# Reshaping a minibinder against an AraC family regulator

A tyrosine stands on one of the target's helices, offering a ring to lean on and a hydroxyl for hydrogen bonding, with arginines and leucines nearby. The target is an AraC family transcriptional regulator from Pedobacter, possibly just one domain of it.

Target sequence: MKSVWDHITALHDHVLSHLDDRLSLTDLAKKFNISASTMRKQFQKQYHISLYRFIQQNRMEKALLLLREGKLTIGEVGVAVGYFEPANFTNAFIKYYGLSPKHANEIRLPNSAQAS

Starting minibinder, 63 residues: LSEETERVLALAEEVVDESPVSEDTDALEEILFEADFPPPTPEADRRILAGAIELLERIARAQ

Predicted complex (target, then binder):
């Protein structure tokens, strides 16, 4: 049996590679053949953030970078980070950053937004 | 989603981060995942709100 650490590292990497997919707690737990409780507990222990917030944080950070590049419409950025309804993306972005996506250039990025 | 539902979901996020893992917090986090992609219908809003409230009450009672 691989360590629980190794299973959660694989989950972490899977999520980062699939931000454009609909992700759910139930489907992720099935994919990694573990209970939702075990998955949530170990993820929070290992990364100090809920799985939900981790996904939202990474989607929003990727979205900000894409918006600032200026090559995609707001709707296209939303799809690239897993939001298939433009209103859902706009609402999530405003909730996270406090500003609409059209004002993305006014948002300050942390120095290490990509964290290596 | 309505303003009331968004306020309840913000509380749910705090609870999911801060509470011991349980079946109730599992279900609450699942609601958070669902709420990011709701159909724009009053039925979806009511279901999400009612589910989140019920779970928050159960978690508070169990602590």
């Amino acid at each position: 049996m691989k360590s629980v650490w190794d299973h959660i590292t694989a989950l972490h990497d899977h999520v980062l590679s699939h931000l454009d997919d609909r992700l759910s707690l139930t489907d992720l737990a099935k994919k990694f053949n573990i209970s939702a409780s075990t998955m949530r507990k170990q993820f929070q222990k290992q990364y100090h953030i809920s799985l939900y917030r981790f996904i939202q944080q990474n989607r929003m950070e990727k979205a900000l970078l894409l918006l600032r590049e200026g090559k995609l419409t707001i709707g296209e950025v939303g799809v690239a980070v897993g939001y298939f309804e433009p209103a859902n993306f706009t609402n999530a972005f405003i909730k996270y950053y406090g500003l609409s996506p059209k004002h993305a250039n006014e948002i300050r990025l942390p120095n290490s937004a990509q964290a290596s | 989603l309505s303003e009331e539902t968004e306020r309840v979901l913000a509380l749910a996020e705090e609870v999911v981060d801060e509470s011991p893992v349980s079946e109730d917090t599992d279900a609450l986090e699942e609601i958070l995942f669902e709420a990011d992609f709701p159909p724009p219908t009053p039925e979806a809003d009511r279901r999400i709100l009612a589910g989140a409230i019920e779970l928050l009450e159960r978690i508070a009672r169990a602590q």

Every structure here is modelled, and every effect on binding is a prediction rather than a measurement.

The binder's second helix lies across that tyrosine, the target's Tyr52, while its first helix reaches the target's Ser50 and Arg53. Each step makes substitutions in the binder and is compared with the template, meaning the best design so far.

## Glutamate 30 to aspartate, phenylalanine 37 to leucine

The binder's Glu30 hydrogen-bonds to the backbone of the target's Leu25 and Thr26, and loop residue Phe37 rests on the target's Gly82 and Tyr83. What if both shrink?

The predicted effect is strongly negative, with no reliable bound arrangement. Lost reach could matter at either position, but the two cannot be separated.

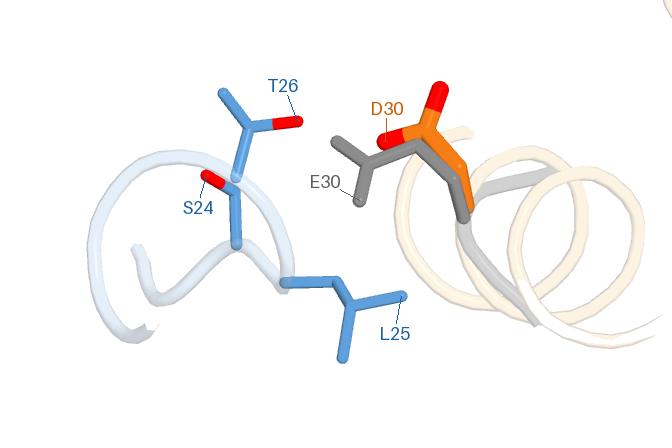
Glutamate 30 to aspartate, overlaid on the template's pose near target Ser24, Leu25 and Thr26, with the old side chain gray, the new one orange and the target blue. Dashes in these pictures mark polar contacts in a single prediction; the discussion ignores those that don't recur across predictions.

## Aspartate 26 to threonine

In the second helix, Asp26 hydrogen-bonds to the target's Ser37 and forms a salt bridge with its Arg40. Can a neutral residue do this job?

It can: the predicted effect is positive, and Thr26 enters the template. It hydrogen-bonds to both partners and packs against the target's Ala36 and Arg40, while the binder's Glu29 gains contact with target Leu25. Charge appears dispensable here.

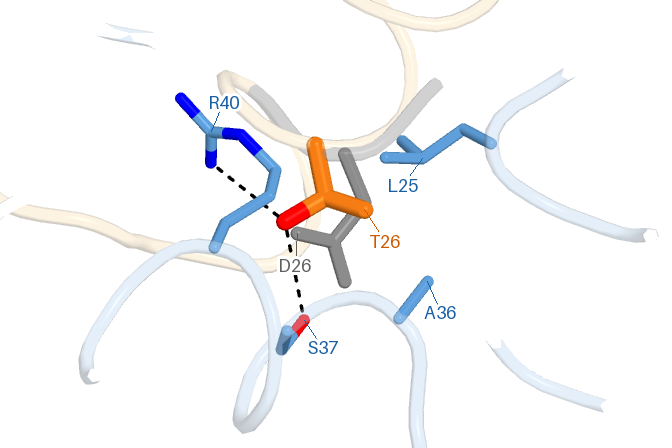
Aspartate 26 to threonine, with target Leu25, Ala36, Ser37 and Arg40.

## Glutamate 6 to arginine, aspartate 17 to glutamate

On the first helix, Glu6 grazes the target's Lys95, and Asp17 bonds to the target's Ser50 and Arg53. What comes of reversing one charge and extending the other?

Together they have a positive predicted effect, and both are kept. Arg6 lies against the target's Asn91. Glu17 retains the old partners and also reaches the target's Ile49 and Ser50 backbone. Extra reach may help, though neither substitution can claim the gain alone.

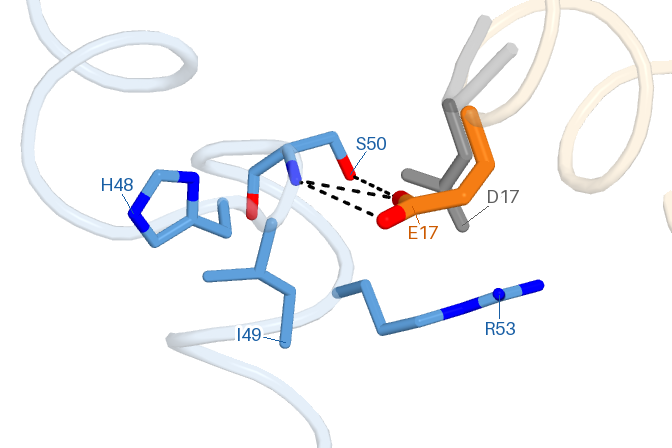
Aspartate 17 to glutamate, with target His48, Ile49, Ser50 and Arg53.

## Phenylalanine 37 to arginine

In the current template, Phe37 leans on the target's Arg22. How does another arginine fare there?

The predicted effect is neutral, so Phe37 stays. Arg37 still packs against Arg22, which perhaps offsets the closeness of like charges.

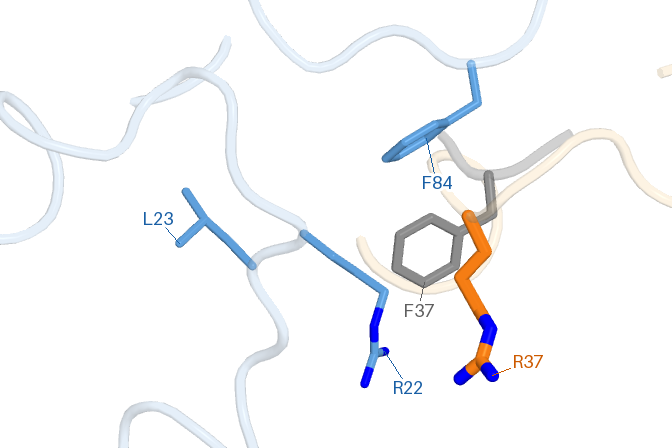
Phenylalanine 37 to arginine, with target Arg22, Leu23 and Phe84.

## Glutamate 17 to alanine, serine 22 to glutamine

Glu17 bonds to the target's Ser50 and Arg53, whereas the binder's Ser22, in a loop, only brushes target Arg40. What follows from trimming the first and enlarging the second?

A large negative effect is predicted, and the complex can no longer be modelled with confidence. Alanine has no polar side chain to offer Ser50, a plausible cause, although Gln22 may contribute.

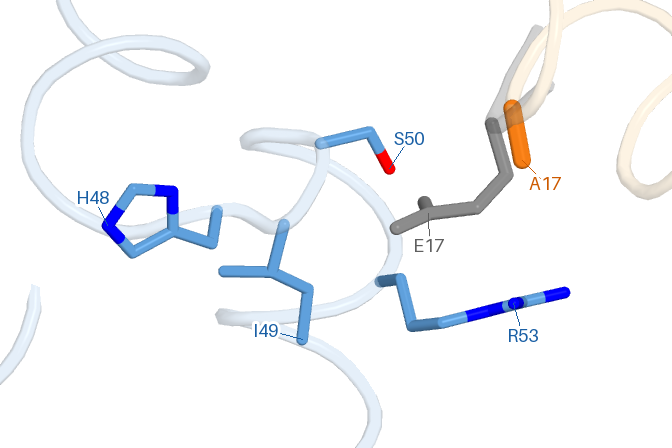
Glutamate 17 to alanine, overlaid on the template's pose near target His48, Ile49, Ser50 and Arg53.

## Glutamate 29 to aspartate

Midway along the second helix, Glu29 pairs with the target's Arg40 and hydrogen-bonds to the backbone of its Leu51 and Tyr52. Is the same charge enough on a shorter side chain?

No, the predicted effect is sharply negative, leaving no dependable pose. Aspartate probably cannot reach the arginine and the backbone at once.

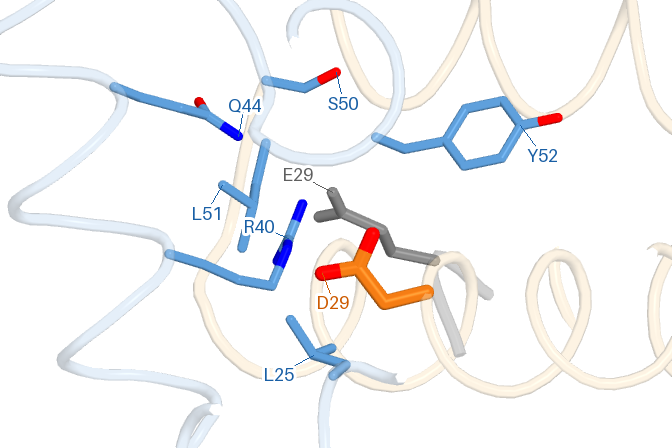
Glutamate 29 to aspartate, overlaid on the template's pose near target Leu25, Arg40, Leu51 and Tyr52.

## Alanine 35 to phenylalanine, phenylalanine 37 to isoleucine

The binder's Ala35 hardly meets the target's Asn88, and Phe37 rests on target Arg22. What does relocating the aromatic ring do?

The pair has a negative predicted effect and is dropped. Phe35 remains marginal to the interface, while Ile37 touches the target's Arg22 and Phe84. These contacts do not explain the loss.

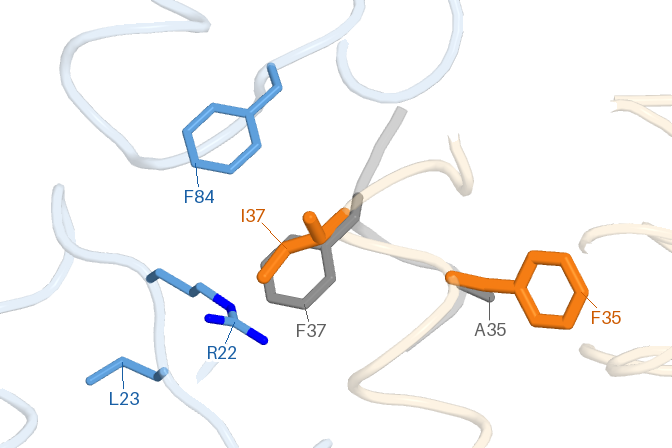
Phenylalanine 37 to isoleucine and alanine 35 to phenylalanine, with target Arg22, Leu23 and Phe84.

## Glutamate 29 to proline, phenylalanine 33 to leucine

Glu29 links the target's Arg40 to the backbone around Tyr52. A turn along the helix, Phe33 nestles among the target's Leu23, Leu25, Leu51, Tyr52 and Ile55. How does the interface respond when both change?

Here the predicted effect is heavily negative, with no trustworthy placement of the binder. Proline removes the carboxylate and tends to disrupt helices, and leucine fills less space. Either could be responsible.

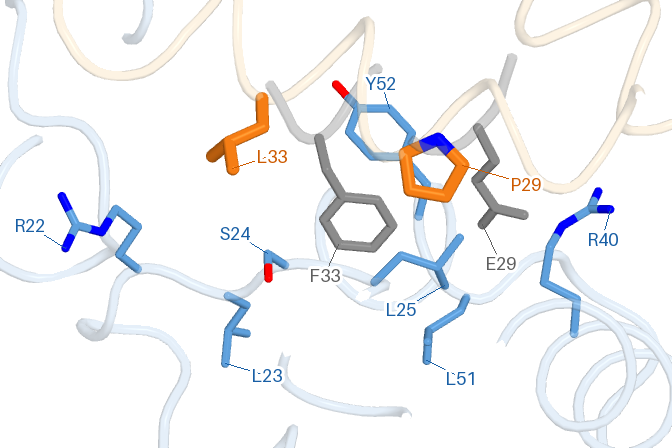
Phenylalanine 33 to leucine and glutamate 29 to proline, overlaid on the template's pose near target Leu25, Arg40, Leu51 and Tyr52.

## Phenylalanine 37 to asparagine

Phe37 offers the target's Arg22 only a surface to pack on. What about a small amide instead?

This step has a positive predicted effect, and the template takes Asn37. Its backbone hydrogen-bonds to Arg22, and it also bonds to the backbone of the target's Gly82 and Phe84 while packing on Phe84. The exposed backbone of that target loop seems to reward a polar partner.

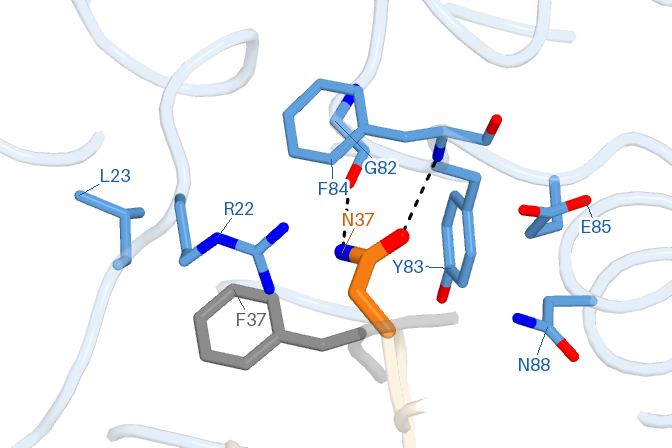
Phenylalanine 37 to asparagine, with target Arg22, Gly82, Tyr83 and Phe84.

## Glutamate 30 to arginine

Glu30 now touches the target's Leu25 and hydrogen-bonds to its Thr26. Does the sign of the charge matter?

Apparently little, since the predicted effect is neutral, and Glu30 remains. Arg30 loses the Leu25 contact but still bonds to Thr26, something a long polar side chain of either charge seems able to do.

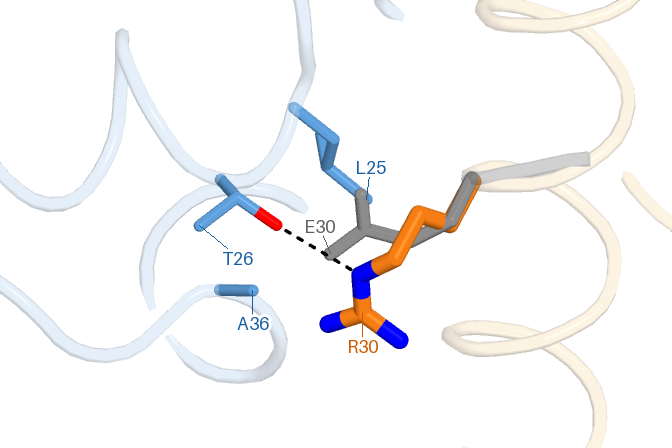
Glutamate 30 to arginine, with target Leu25, Thr26 and Ala36.

## Threonine 25 to glutamate

Early in the second helix, Thr25 hydrogen-bonds to the target's Arg40. How would an acid do beside that arginine?

The predicted effect is strongly negative, and the bound pose becomes uncertain. The binder's Glu29 already pairs with Arg40, so another long acid may crowd or repel it.

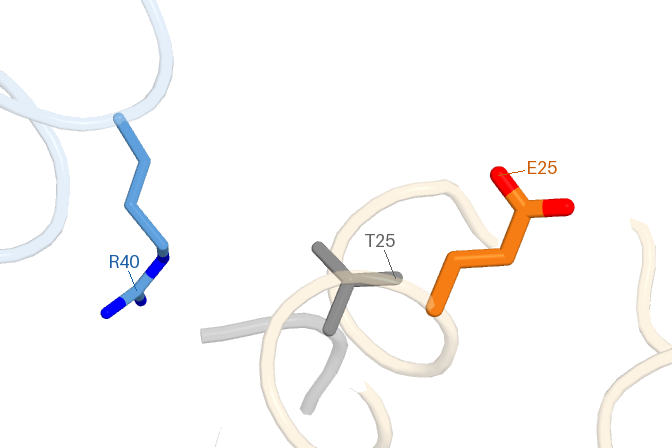
Threonine 25 to glutamate, with target Arg40.

## Threonine 26 to glutamine

Thr26 packs on the target's Ala36 and Arg40 and hydrogen-bonds to its Ser37 and Arg40. What changes with a longer neutral side chain?

Little does: the predicted effect is neutral, and Thr26 stays. Gln26 keeps the packing without the hydrogen bonds, suggesting that those bonds are not essential.

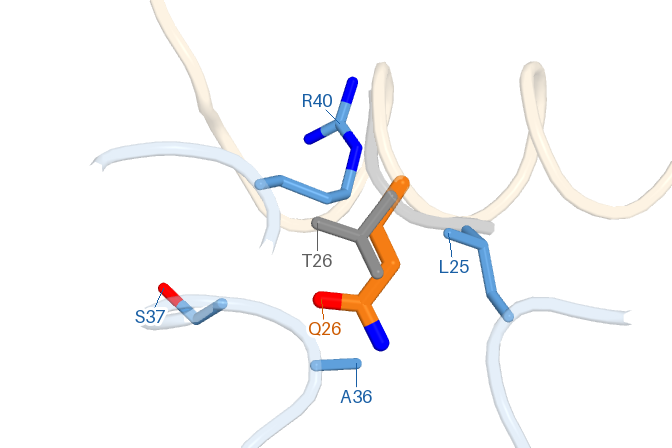
Threonine 26 to glutamine, with target Leu25, Ala36, Ser37 and Arg40.

## Asparagine 37 to serine

Asn37 connects the target's Arg22 with the backbone of its Gly82 and Phe84. Can a hydroxyl stand in for the amide?

The prediction shows a negative effect, so Asn37 is retained. Ser37 bonds to Arg22 but loses the Gly82 and Phe84 contacts, probably because it is too short to span the gap.

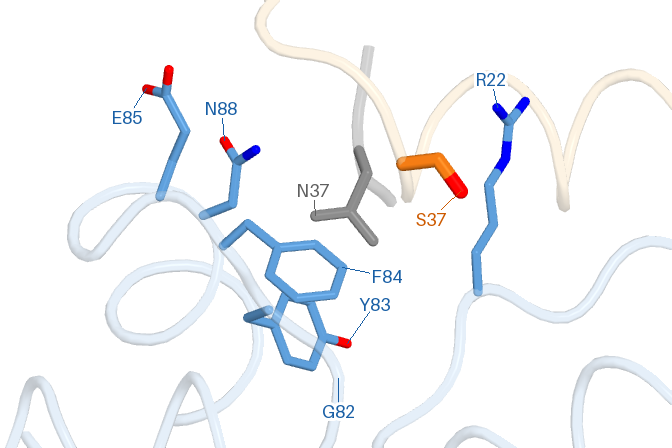
Asparagine 37 to serine, with target Arg22, Gly82, Tyr83 and Phe84.

## Leucine 1 to methionine, aspartate 36 to valine

The binder's Leu1 has no steady contact. Asp36, ending the second helix, hydrogen-bonds to the target's Tyr52, pairs with its Arg59 and touches its Tyr83. What happens with a new first residue and without that acid?

The predicted effect is positive, and both substitutions join the template. Val36 gives up Tyr52 and Arg59 but keeps the Tyr83 packing and a backbone hydrogen bond to target Asn88, which Met1 just grazes. A nonpolar group may suit this partly covered spot, but the contacts do not establish why the pair helps.

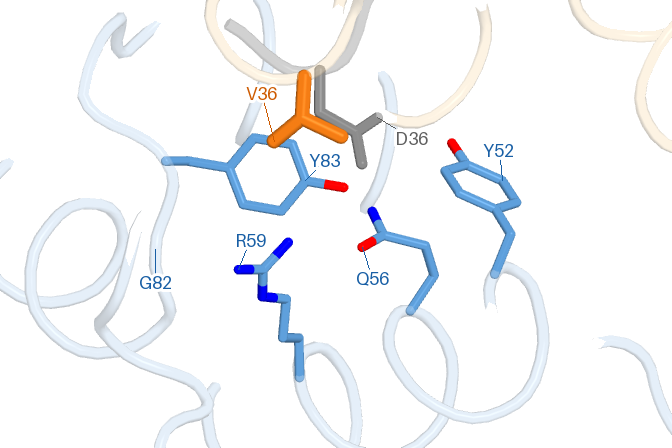
Aspartate 36 to valine, with target Tyr52, Arg59 and Tyr83.

## Asparagine 37 to isoleucine

Asn37 both packs against and hydrogen-bonds to the target's Arg22 and Phe84, and bonds to its Gly82. How does a hydrophobe of similar size compare?

Its predicted effect is negative, and the template is unchanged. Ile37 merely rests on Arg22. The binder's Pro38 gains contact with target Glu85, which apparently does not repay the lost hydrogen bonds.

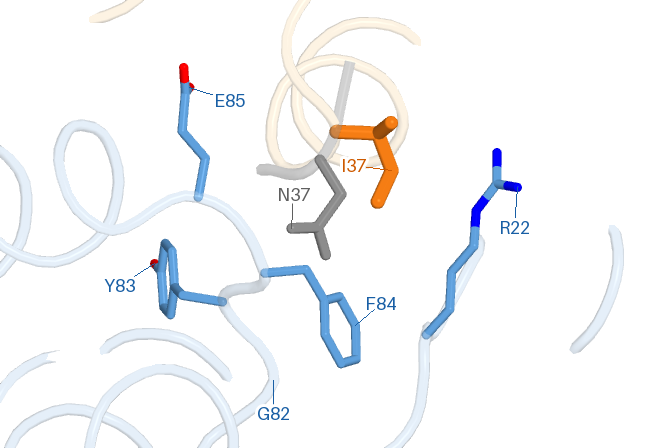
Asparagine 37 to isoleucine, with target Arg22, Gly82, Phe84 and Glu85.

## Threonine 26 to aspartate

Thr26 still sits against the target's Ala36, Ser37 and Arg40. What does the original residue do in this template?

This time the predicted effect is neutral, and Thr26 is kept. Asp26 bonds to Ser37 and restores the Arg40 salt bridge. Threonine's earlier advantage may therefore depend on the rest of the design.

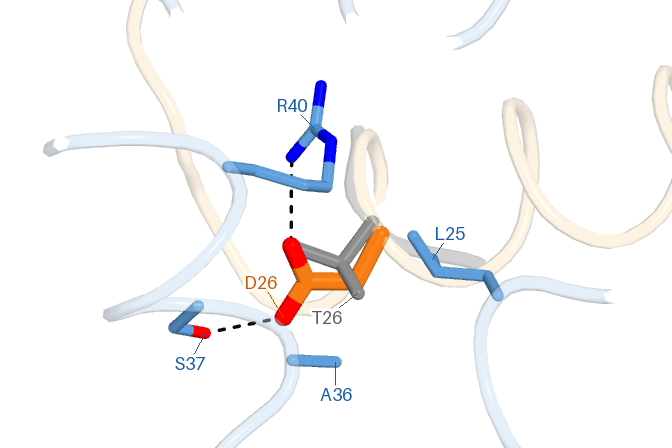
Threonine 26 to aspartate, with target Leu25, Ala36, Ser37 and Arg40.

## Glutamate 17 to asparagine

Glu17 hydrogen-bonds to the side chain and backbone of the target's Ser50 and forms a salt bridge with its Arg53. Is the charge needed?

With a neutral predicted effect, it seems not, though Glu17 stays. Asn17 loses the salt bridge but preserves the Ser50 bonds and the packing on Arg53, which may be what matters here.

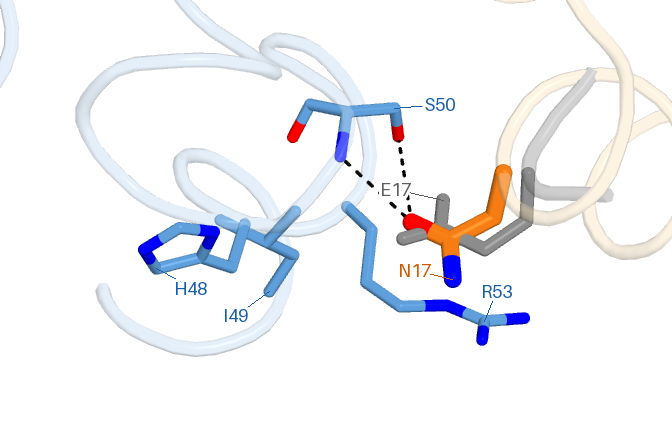
Glutamate 17 to asparagine, with target His48, Ile49, Ser50 and Arg53.

## The resulting design

The best design carries Met1, Arg6, Glu17, Thr26, Val36 and Asn37. Its predicted binding is far better than that of the starting design, and its interface is modelled with confidence.

Final sequence: MSEETRRVLALAEEVVEESPVSEDTTALEEILFEAVNPPPTPEADRRILAGAIELLERIARAQ

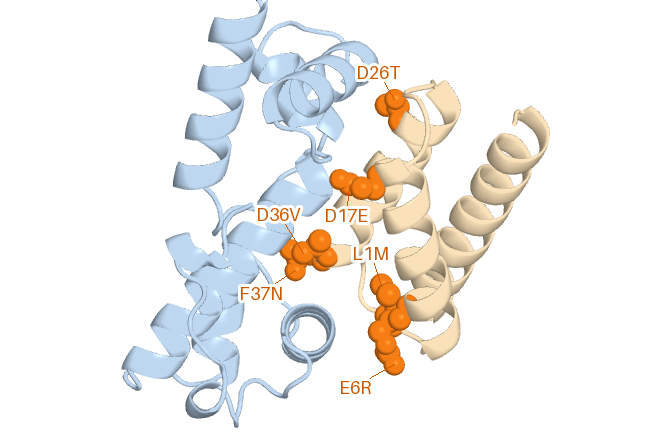
The whole final complex, with the target pale blue, the binder pale orange and the side chains that differ from the start as orange spheres.

## What this target wants

The predictions favor a helix laid across the target's Tyr52, with a full-length glutamate at binder position 29 joining target Arg40 to the Tyr52 backbone. Beside it, the binder's Phe33 covers the hydrophobic patch around target Leu25, Leu51 and Ile55, although it is never tested alone.

At one flank, the models prefer asparagine at binder position 37, bonding to the backbone of target Gly82 and Phe84, and they accept valine at 36. At the other, position 17 appears to need a hydrogen-bonding partner for target Ser50, charged or not, while the binder's Glu13 and Glu14 pair with target Arg53. Binder positions 26 and 30 tolerate several polar residues.

The predictions argue against shortening the binder's Glu29, replacing its Thr25 with glutamate, or trading its Asn37 for serine or isoleucine. Despite the site's many arginines, they favor well-placed hydrogen bonds over simply adding negative charge.